The target is a transcriptional regulator, or possibly one domain of it: MRKDIKTSCQKRLSRIEGQVRGLARMVEEDRYCIDIVTQISAVRAALRRVEEEVLKDHVAHCVEHAIASGDKADQRRKIAELMAVVGRAER

Our starting binder is a nanobody: QLQLQESGPGLVKPSETLSLTCTVSGGSISSGDSAWGWIRQPPGKGLEWIGHIYYDGDTTYNPSLENRVTISVDTSKNQFSLKLSSVTAADTAVYYCARPSSEDGAILLFDVRGQGTLVTVSS

In silico complex, binder last:
Amino acid sequence: MRKDIKTSCQKRLSRIEGQVRGLARMVEEDRYCIDIVTQISAVRAALRRVEEEVLKDHVAHCVEHAIASGDKADQRRKIAELMAVVGRAER
Amino acid sequence: QLQLQESGPGLVKPSETLSLTCTVSGGSISSGDSAWGWIRQPPGKGLEWIGHIYYDGDTTYNPSLENRVTISVDTSKNQFSLKLSSVTAADTAVYYCARPSSEDGAILLFDVRGQGTLVTVSS
């Protein structure tokens, strides 16, 4: 993982950790259930951002490896697998 | 004490861009690591989270809106903004800017928010 991507993910995960602690407090305090669900939705959206950064970094690495490789069949398999994973993460 | 105030046009035509600014006073956007958020309440419905931003530009958007929404921050003016493109009548709502009451708190548990501004999308 590239250093700048790692630093970004660590900062975002730290912020998400705080949000989850706040969410636990909302549950403990019996806050309005719609507000709890909304906070969960915000946490999920933030985690999706982290997932996208990790996958994008991995895609970049796989493209570099595929360019350097002489095995076109292996290149196609790895790219196809990666595209499937990226499509599932977007869901 | 911390105060947030929304400003911007109250009437927007369909297909145009809704643009709002939140001015923060009594505190600094850059003095901590708080989220700064936009939420809305359509008529007769509950609150909907639009997105939030940190002082360093890190943003997260509601997936249902993410292809039409941009949130920005200007720490030198102590402001953050919302742009929502290609609006329709479904975007008519009271819009609020908000911050959690503590930096460790739930981002969308807003004890501190603006008074809200009604934006109507109409021809």
């Amino acid at each position: 993982m590239r250093k700048d991507i790692k630093t970004s993910c660590q900062k975002r995960l730290s912020r998400i950790e705080g949000q989850v602690r706040g969410l636990a407090r909302m549950v403990e305090e019996d806050r309005y259930c719609i507000d709890i669900v909304t906070q969960i939705s915000a946490v999920r959206a933030a985690l999706r951002r982290v997932e996208e950064e990790v996958l994008k970094d991995h895609v970049a690495h796989c493209v570099e490896h595929a360019i350097a490789s002489g095995d076109k069949a292996d290149q196609r398999r790895k790219i196809a697998e990666l595209m499937a994973v990226v499509g599932r993460a977007e869901r | 004490q911390l105060q947030l105030q929304e400003s911007g046009p109250g009437l927007v035509k369909p297909s145009e861009t809704l643009s709002l600014t939140c001015t923060v006073s009594g505190g600094s956007i850059s003095s901590g690591d708080s989220a700064w958020g936009w939420i809305r309440q359509p008529p007769g419905k509950g609150l909907e989270w639009i997105g939030h931003i940190y002082y360093d530009g890190d943003t997260t958007y509601n997936p249902s809106l993410e292809n039409r929404v941009t949130i920005s921050v200007d720490t030198s003016k102590n402001q953050f903004s919302l742009k929502l493109s290609s609006v329709t009548a479904a975007d008519t709502a009271v819009y609020y800017c908000a911050r959690p009451s503590s930096e460790d708190g739930a981002i969308l548990l807003f004890d501190v928010r603006g008074q809200g501004t009604l934006v109507t999308v109409s021809s």

We number residues sequentially along each chain, without an antibody numbering scheme. Every structure and every effect on binding here is computed rather than measured.

The site is almost entirely helical. The target presents many positive side chains, including Lys11, Arg12, Arg15, Arg25, Arg48 and Arg49, along with acidic Glu29 and Asp35 and a patch of small residues: Thr38, Ser41, Ala42, Ala45 and Ala46. The nanobody meets this surface with its three binding loops, CDR1 to CDR3, and part of its framework.

## Mutant 1: position 60

We begin in CDR2 with p.Thr60Asp, and computed binding stays about level. The threonine rests against target Ala45, whereas the aspartate touches Ala46 and forms a salt bridge with Arg49. Stripping water from a charged group has a cost, which may offset the new pairing. We keep the starting design.

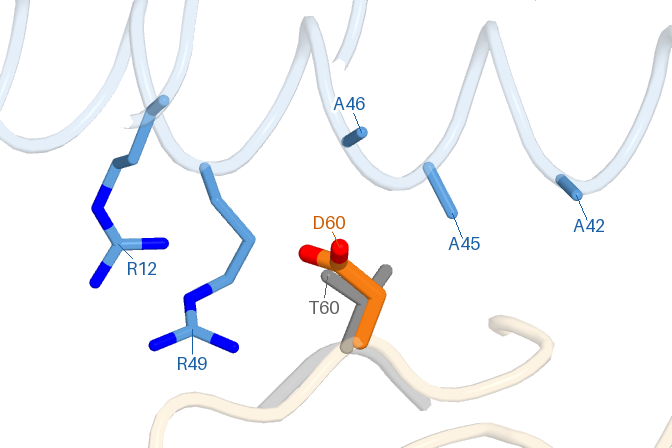
The p.Thr60Asp edit near target Ala45, Ala46 and Arg49, with the old side chain gray, the new one orange and target residues blue. In every panel, a dashed line is a polar contact in that particular model; a bond that most other predictions lack is treated as absent in the text.

## Mutant 2: position 56

Next is p.Asp56Leu, also in CDR2, and the predicted effect is negative. The aspartate forms salt bridges with target Lys11 and Arg15, which leucine cannot do. Lost charge pairing is a likely cause, though the mutant yields no reliable pose to inspect.

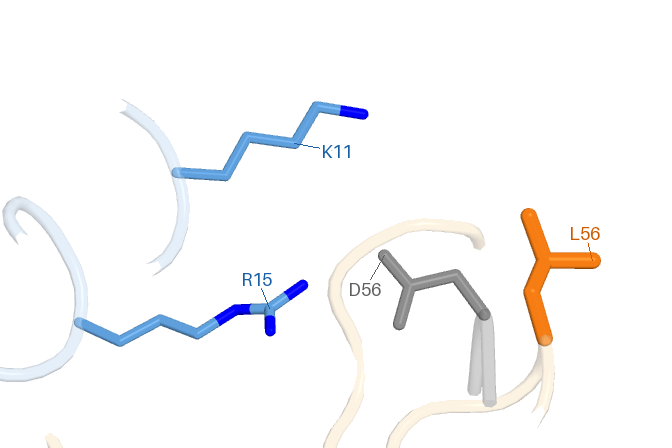
The p.Asp56Leu edit beside target Lys11 and Arg15.

## Mutant 3: positions 56 and 61

Together, p.Asp56Trp and p.Tyr61Glu are predicted to destabilize the complex. Target Lys11 and Arg15 again lose an acidic partner, while binder Tyr61 only grazes target Ala45 to begin with. The mutant's placement is uncertain, and we cannot divide the blame between these CDR2 edits.

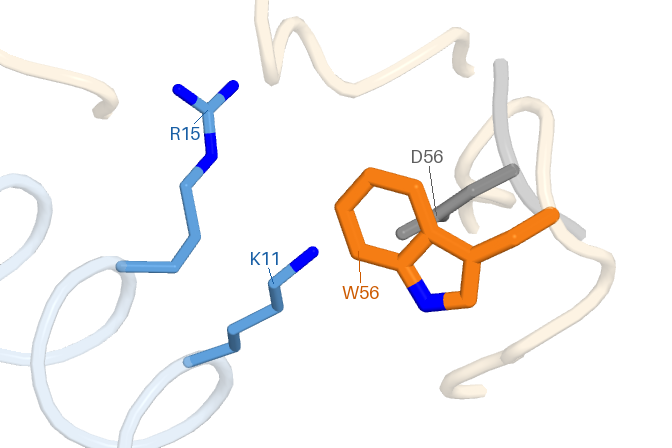
The p.Asp56Trp edit beside target Lys11 and Arg15.

## Mutant 4: position 107

In CDR3, p.Ile107Val comes out ahead in the prediction. The residue keeps its backbone hydrogen bond to target Gln39 and now also nestles against Ala42. Valine is branched like isoleucine but one carbon smaller, so it may let the loop sit more comfortably on the helix. This becomes the best design so far.

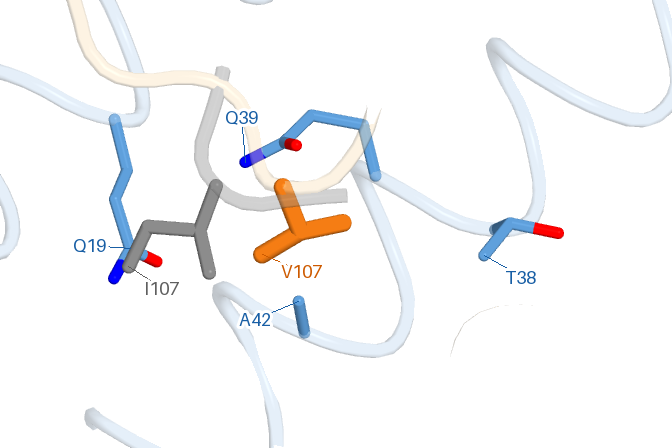
The p.Ile107Val edit among target Gln19, Thr38, Gln39 and Ala42.

## Mutant 5: positions 54 and 101

Combining p.Tyr54Leu in CDR2 with p.Ser101Gly in CDR3 has a roughly neutral predicted effect. Leucine lies against target Arg15 as tyrosine does, and binder position 101 has no lasting contact either way.

The pose moves, though. In the binder's framework, Leu47 gains a backbone hydrogen bond to target Thr38, and Trp49 gains packing with target Ser41 and Ala45. Meanwhile, binder Asp56 and Asp58 lose their bridges to target Arg15, as does binder Asp104 to target Arg25. Gains and losses may cancel, and we keep neither edit.

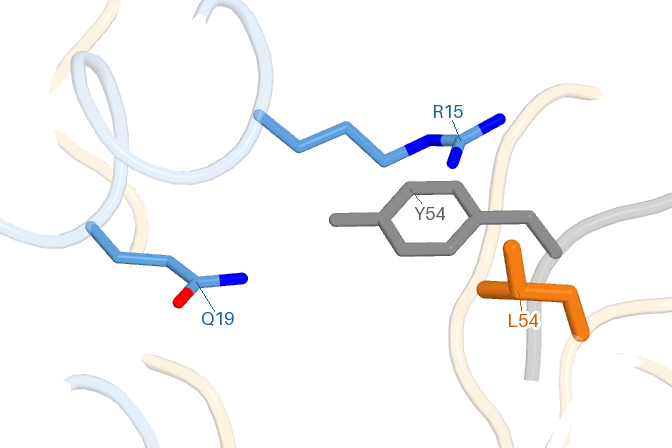
The p.Tyr54Leu edit near target Arg15 and Gln19.

## Mutant 6: position 109

With p.Leu109Met in CDR3, computed binding hardly moves. Both side chains lean on target Met26, suggesting that either hydrophobic shape serves this contact. Leucine stays.

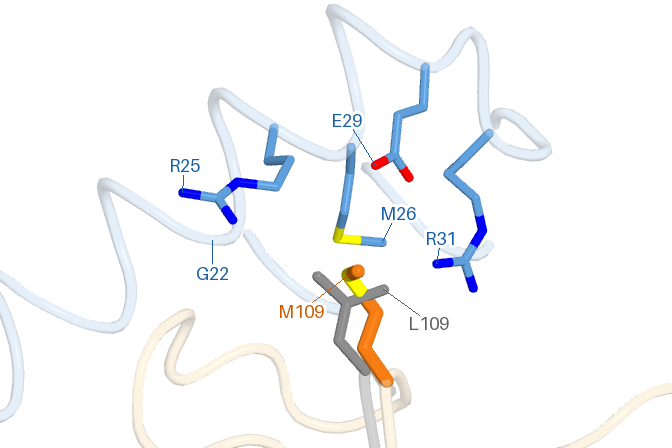
The p.Leu109Met edit near target Arg25, Met26 and Arg31.

## Mutant 7: position 59

Back in CDR2, p.Thr59Asp is predicted to stabilize the complex. The backbone hydrogen bond to target Arg49 survives, and the new carboxylate bridges to both Arg12 and Arg49.

The nanobody also resettles. Its Tyr54 hydrogen-bonds to target Gln19, its Leu108 packs against that same glutamine, and its Val107 trades the bond to target Gln39 for contact with Met26. The gain could come from charge pairing, the new pose or both. We carry Asp59 forward alongside Val107.

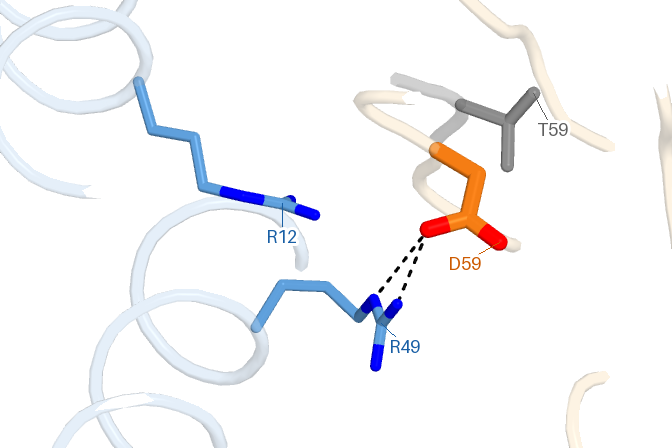
The p.Thr59Asp edit with target Arg12 and Arg49.

## Mutant 8: position 60

The p.Thr60Ile mutant draws about even with the best design so far in the prediction. Isoleucine covers target Ala45 and Ala46 just as threonine does, while binder Asp59 loses its bridge to target Arg12. A greasier side chain brings no evident advantage, so we leave it.

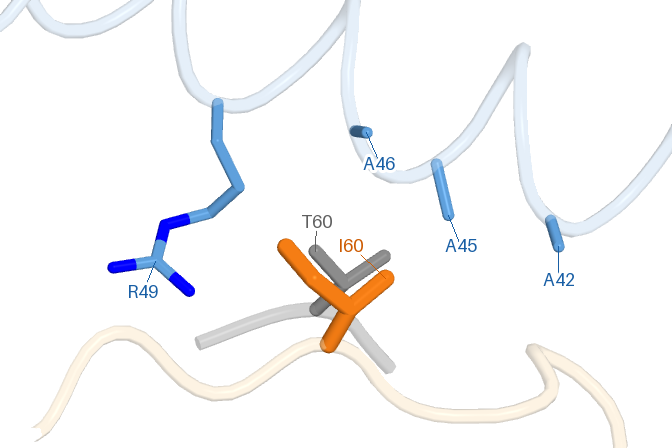
The p.Thr60Ile edit near target Ala42, Ala45 and Ala46.

## Mutant 9: position 56

Now p.Asp56Gln, and computed binding goes down sharply. In the best design so far, this aspartate pairs with target Arg15; with glutamine, no dependable pose emerges. Glutamine is polar but neutral, which suggests that hydrogen-bonding ability alone cannot replace the short, charged side chain.

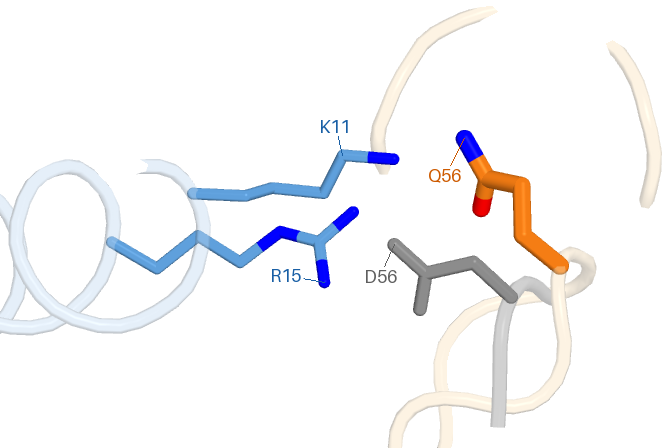
The p.Asp56Gln edit beside target Lys11 and Arg15.

## Mutant 10: position 55

For p.Tyr55Phe in CDR2, predicted binding is essentially unchanged. Tyrosine only brushes target Lys11 and Arg15, and phenylalanine only brushes Arg15. The hydroxyl seems to matter little at this fringe of the interface, and the edit is not retained.

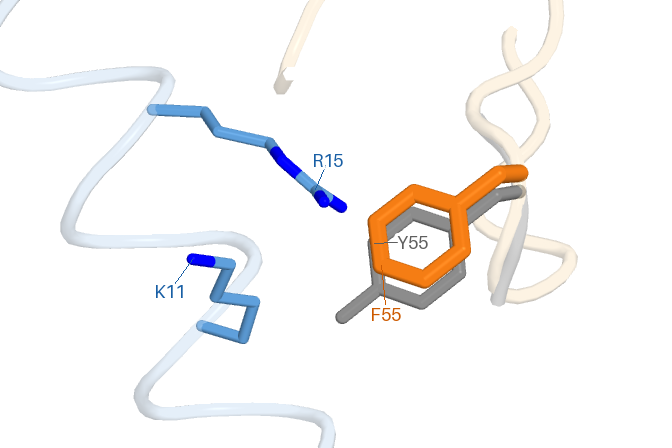
The p.Tyr55Phe edit near target Lys11 and Arg15.

## Mutant 11: positions 54 and 60

The pair p.Tyr54Asp and p.Thr60Leu comes out far behind in the prediction. Binder Asp54 still touches target Arg15 and gains bridges to Lys11 and Arg15, but lacks the tyrosine's hydrogen bond to Gln19. Binder Leu60 stays on target Ala45 and Ala46.

The pose shifts, and despite some new contacts, binder Asp33, Asp56 and Asp58 all lose their bridges to target Arg15. Perhaps another acid crowds an already acidic cluster, although neither edit is tested alone.

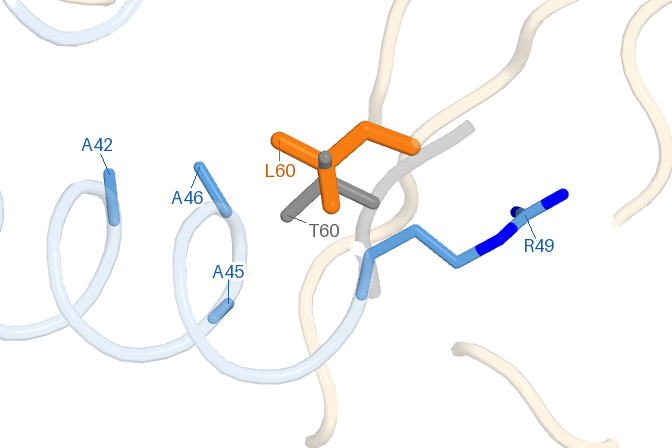
The p.Thr60Leu edit near target Ala42, Ala45 and Ala46.

## Mutant 12: position 56

The predicted effect of p.Asp56Tyr is strongly negative. A bulky, neutral ring replaces the acid that pairs with target Arg15, and the complex cannot be modelled with confidence. Every replacement so far removes this charge, making that the simplest shared explanation.

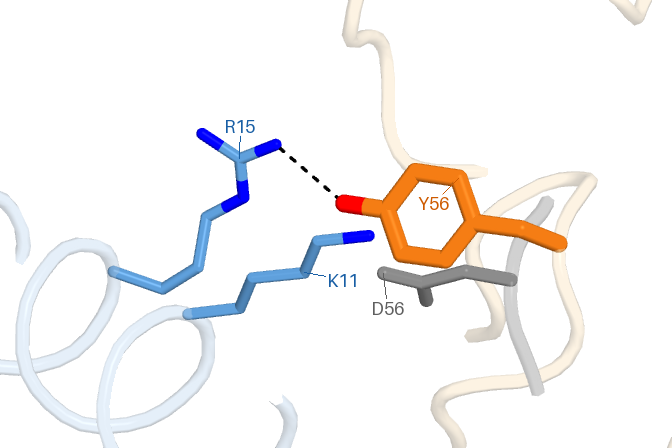
The p.Asp56Tyr edit beside target Lys11 and Arg15.

## Mutant 13: positions 34 and 59

We combine p.Ser34Ala in CDR1 with the reversion p.Asp59Thr, and computed binding goes down. Neither residue at binder position 34 holds a contact. Binder Thr59 keeps the backbone bond to target Arg49 but gives up the bridges to Arg12 and Arg49.

As the pose shifts, binder Asp58 picks up target Arg49, but the contacts with target Gln19 and Met26 gained in mutant 7 disappear. Undoing that arrangement may explain the drop, though the alanine could contribute. Asp59 stays in the best design so far.

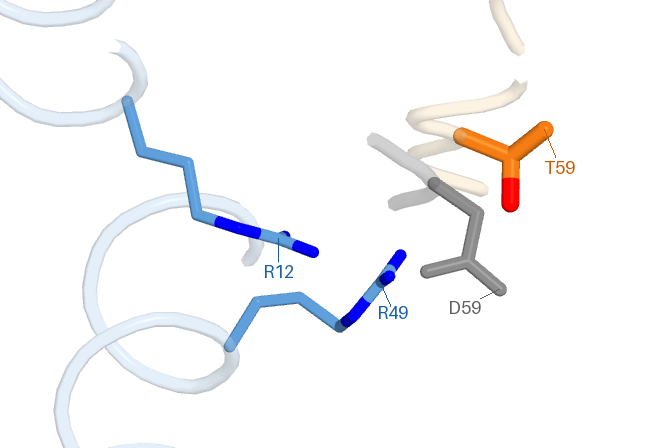
The p.Asp59Thr edit with target Arg12 and Arg49.

## Mutant 14: positions 55 and 104

Making p.Tyr55Asp in CDR2 and p.Asp104Glu in CDR3 is predicted to destabilize the complex. Binder position 55 loses its light touch on target Lys11 and Arg15, while binder Glu104 preserves the bridge to target Arg25. Binder Asp59 lets go of target Arg12, but that also happens in mutant 8 without a penalty. The contacts do not really explain this result.

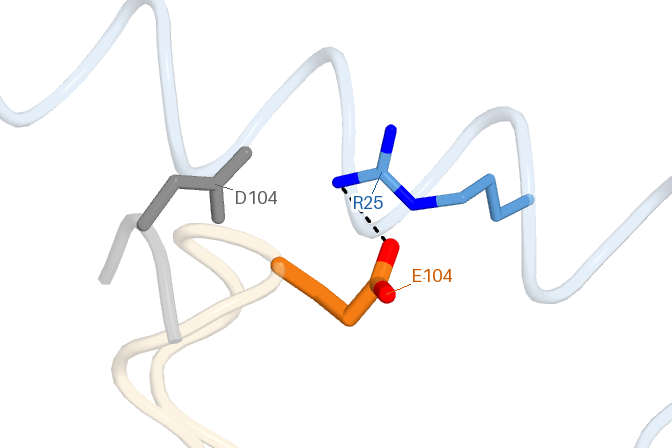
The p.Asp104Glu edit near target Arg25, with the old binder overlaid on the new pose.

## Mutant 15: positions 59 and 103

Here p.Asp59Thr comes with p.Glu103Arg in CDR3, and computed binding goes up. Binder position 59 again surrenders its bridges and keeps its backbone bond to target Arg49. Binder Glu103 has no regular partner, whereas Arg103 reaches target Glu29, despite lying near the like charge of target Arg25.

In the shifted pose, binder Asp58 bridges to target Arg49, binder Trp49 meets target Ser41, and binder Ala106 meets target Arg21. Losses include the bridge from binder Asp104 to target Arg25. The contrast with mutant 13 hints that the arginine helps, but that mutant carries another edit, so the comparison is imperfect. Both edits go forward.

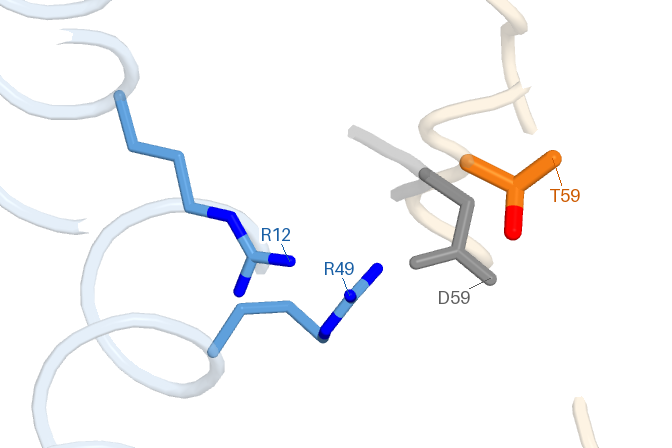
The p.Asp59Thr edit beside target Arg12 and Arg49.

## Mutant 16: positions 60 and 103

With p.Thr60Val and the reversion p.Arg103Glu, predicted binding holds about steady. Valine keeps the packing on target Ala45 and Ala46. Binder position 103 exchanges its bridge to target Glu29 for one to Arg25. Either charge can apparently find a partner here, which cautions us against crediting arginine alone for the previous gain. We adopt neither edit.

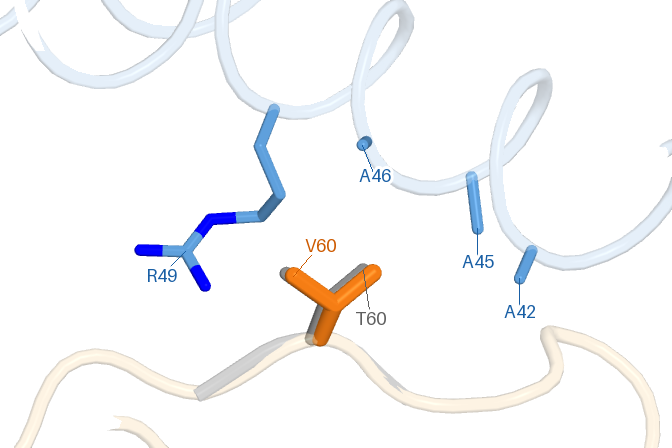
The p.Thr60Val edit near target Ala42, Ala45 and Ala46.

## Mutant 17: position 100

Near the start of CDR3, p.Pro100Gln makes little difference to computed binding. Neither residue engages the target consistently, and the loop seems to tolerate losing proline's rigidity. The best design so far stands.

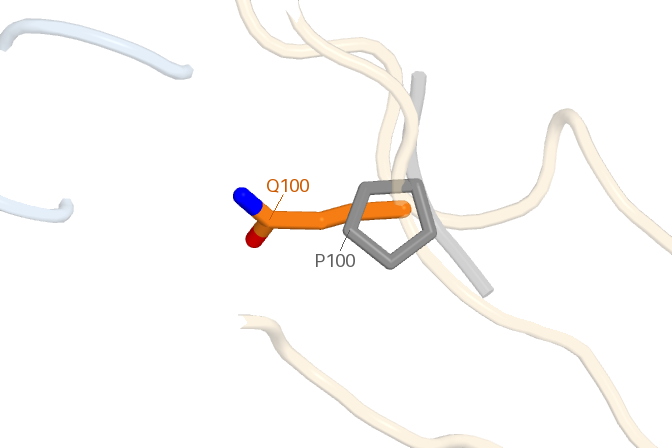
The p.Pro100Gln edit, with no target residue near enough to draw.

## Mutant 18: positions 56 and 110

The combination of p.Asp56Gln and p.Phe110Ile is predicted to destabilize the complex severely. Glutamine merely skims target Lys11 and Arg15, where aspartate bridges to both. In CDR3, isoleucine fails to maintain the phenylalanine's packing on target Thr38 and Ala42.

The nanobody shifts, gaining contacts through its Asp104 but losing others through its Trp49, Tyr54 and Ala106. Since the glutamine alone is very costly in mutant 9, we cannot say what losing the ring adds.

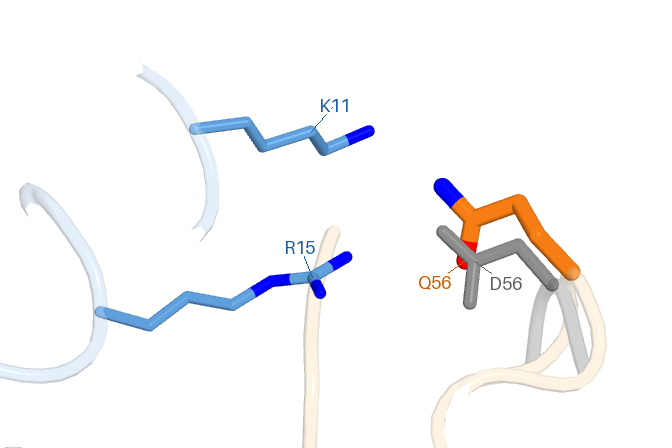
The p.Asp56Gln edit with target Lys11 and Arg15.

## Mutant 19: positions 58 and 105

With p.Asp58Glu in CDR2 and p.Gly105Leu in CDR3, the mutant falls far behind in the prediction. Glutamate keeps the bridges to target Arg12 and Arg49 but misses Arg15. Leucine makes a backbone-to-backbone hydrogen bond with target Gly18, where glycine only grazes Gly18 and Arg21.

The pose changes too: binder Trp49 leaves target Ser41 and Ala45, and binder Tyr54 loses its bond to target Gln19. The longer acid may fit poorly, or the loop may need glycine's flexibility; this pair cannot tell us which.

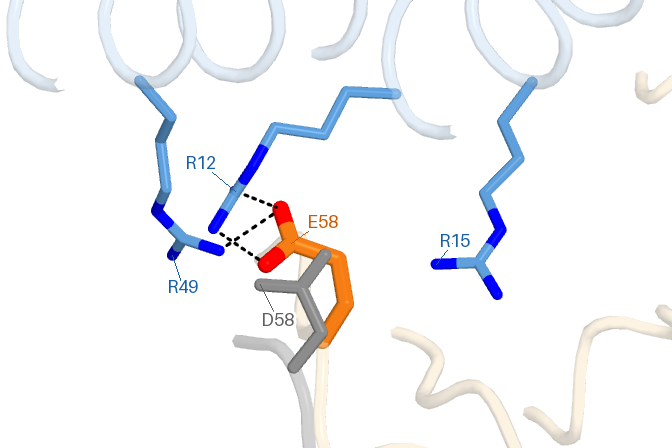
The p.Asp58Glu edit among target Arg12, Arg15 and Arg49.

## What the target wants

The best design overall is mutant 15: QLQLQESGPGLVKPSETLSLTCTVSGGSISSGDSAWGWIRQPPGKGLEWIGHIYYDGDTTYNPSLENRVTISVDTSKNQFSLKLSSVTAADTAVYYCARPSSRDGAVLLFDVRGQGTLVTVSS

It differs from the start by p.Glu103Arg and p.Ile107Val, since position 59 has returned to threonine. Its predicted binding is far better than the starting design's, and its interface is modelled with moderate confidence.

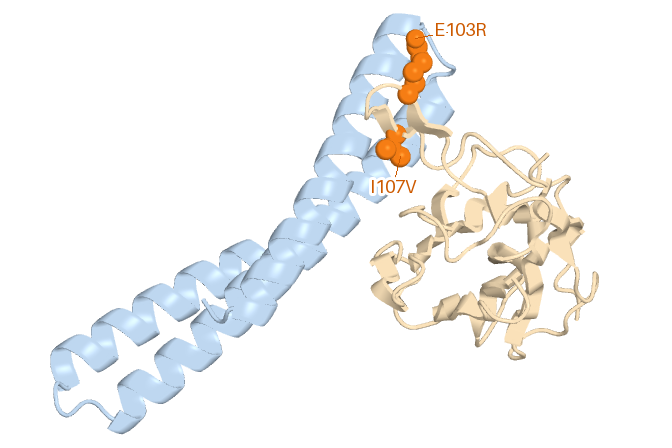
The whole final complex, with the target pale blue, the binder pale orange and side chains that differ from the start as orange spheres.

So what do the predictions favor? First, they favor acids facing the target's basic patch. Binder Asp56 pairs with target Lys11 and Arg15, binder Asp58 with target Arg12, Arg15 and Arg49, and binder Asp33 with target Arg15. The case is strongest for Asp56, where every replacement tried comes out behind. Beside these acids, binder Tyr54 lies against target Arg15 and hydrogen-bonds to Gln19. Binder position 59 holds target Arg49 through its backbone, and the value of a charge there seems to depend on context.

Second, they favor close packing against the helices. Valine is preferred to isoleucine at binder position 107, ending up against target Gly18 and Gln19. Binder Trp49 and Phe110 lay aromatic rings over the small residues around target Ala42, with binder Leu108 and Leu109 packing along the helices, although no mutant isolates the rings' contribution. Binder position 60 accepts several small or medium side chains, and position 103 can pair through either charge. Further bridges, from binder Glu66, Asp111 and Arg113 to target Arg48, Arg31 and Asp35 respectively, remain untested.

Finally, the predictions argue against a neutral residue at binder position 56. More tentatively, because these edits come in pairs, they discourage extra acids at 54 and 55, a longer acid at 58, bulk at 105 and removing the ring at 110. Even on this positive surface, they favor a well-placed negative charge over simply adding more.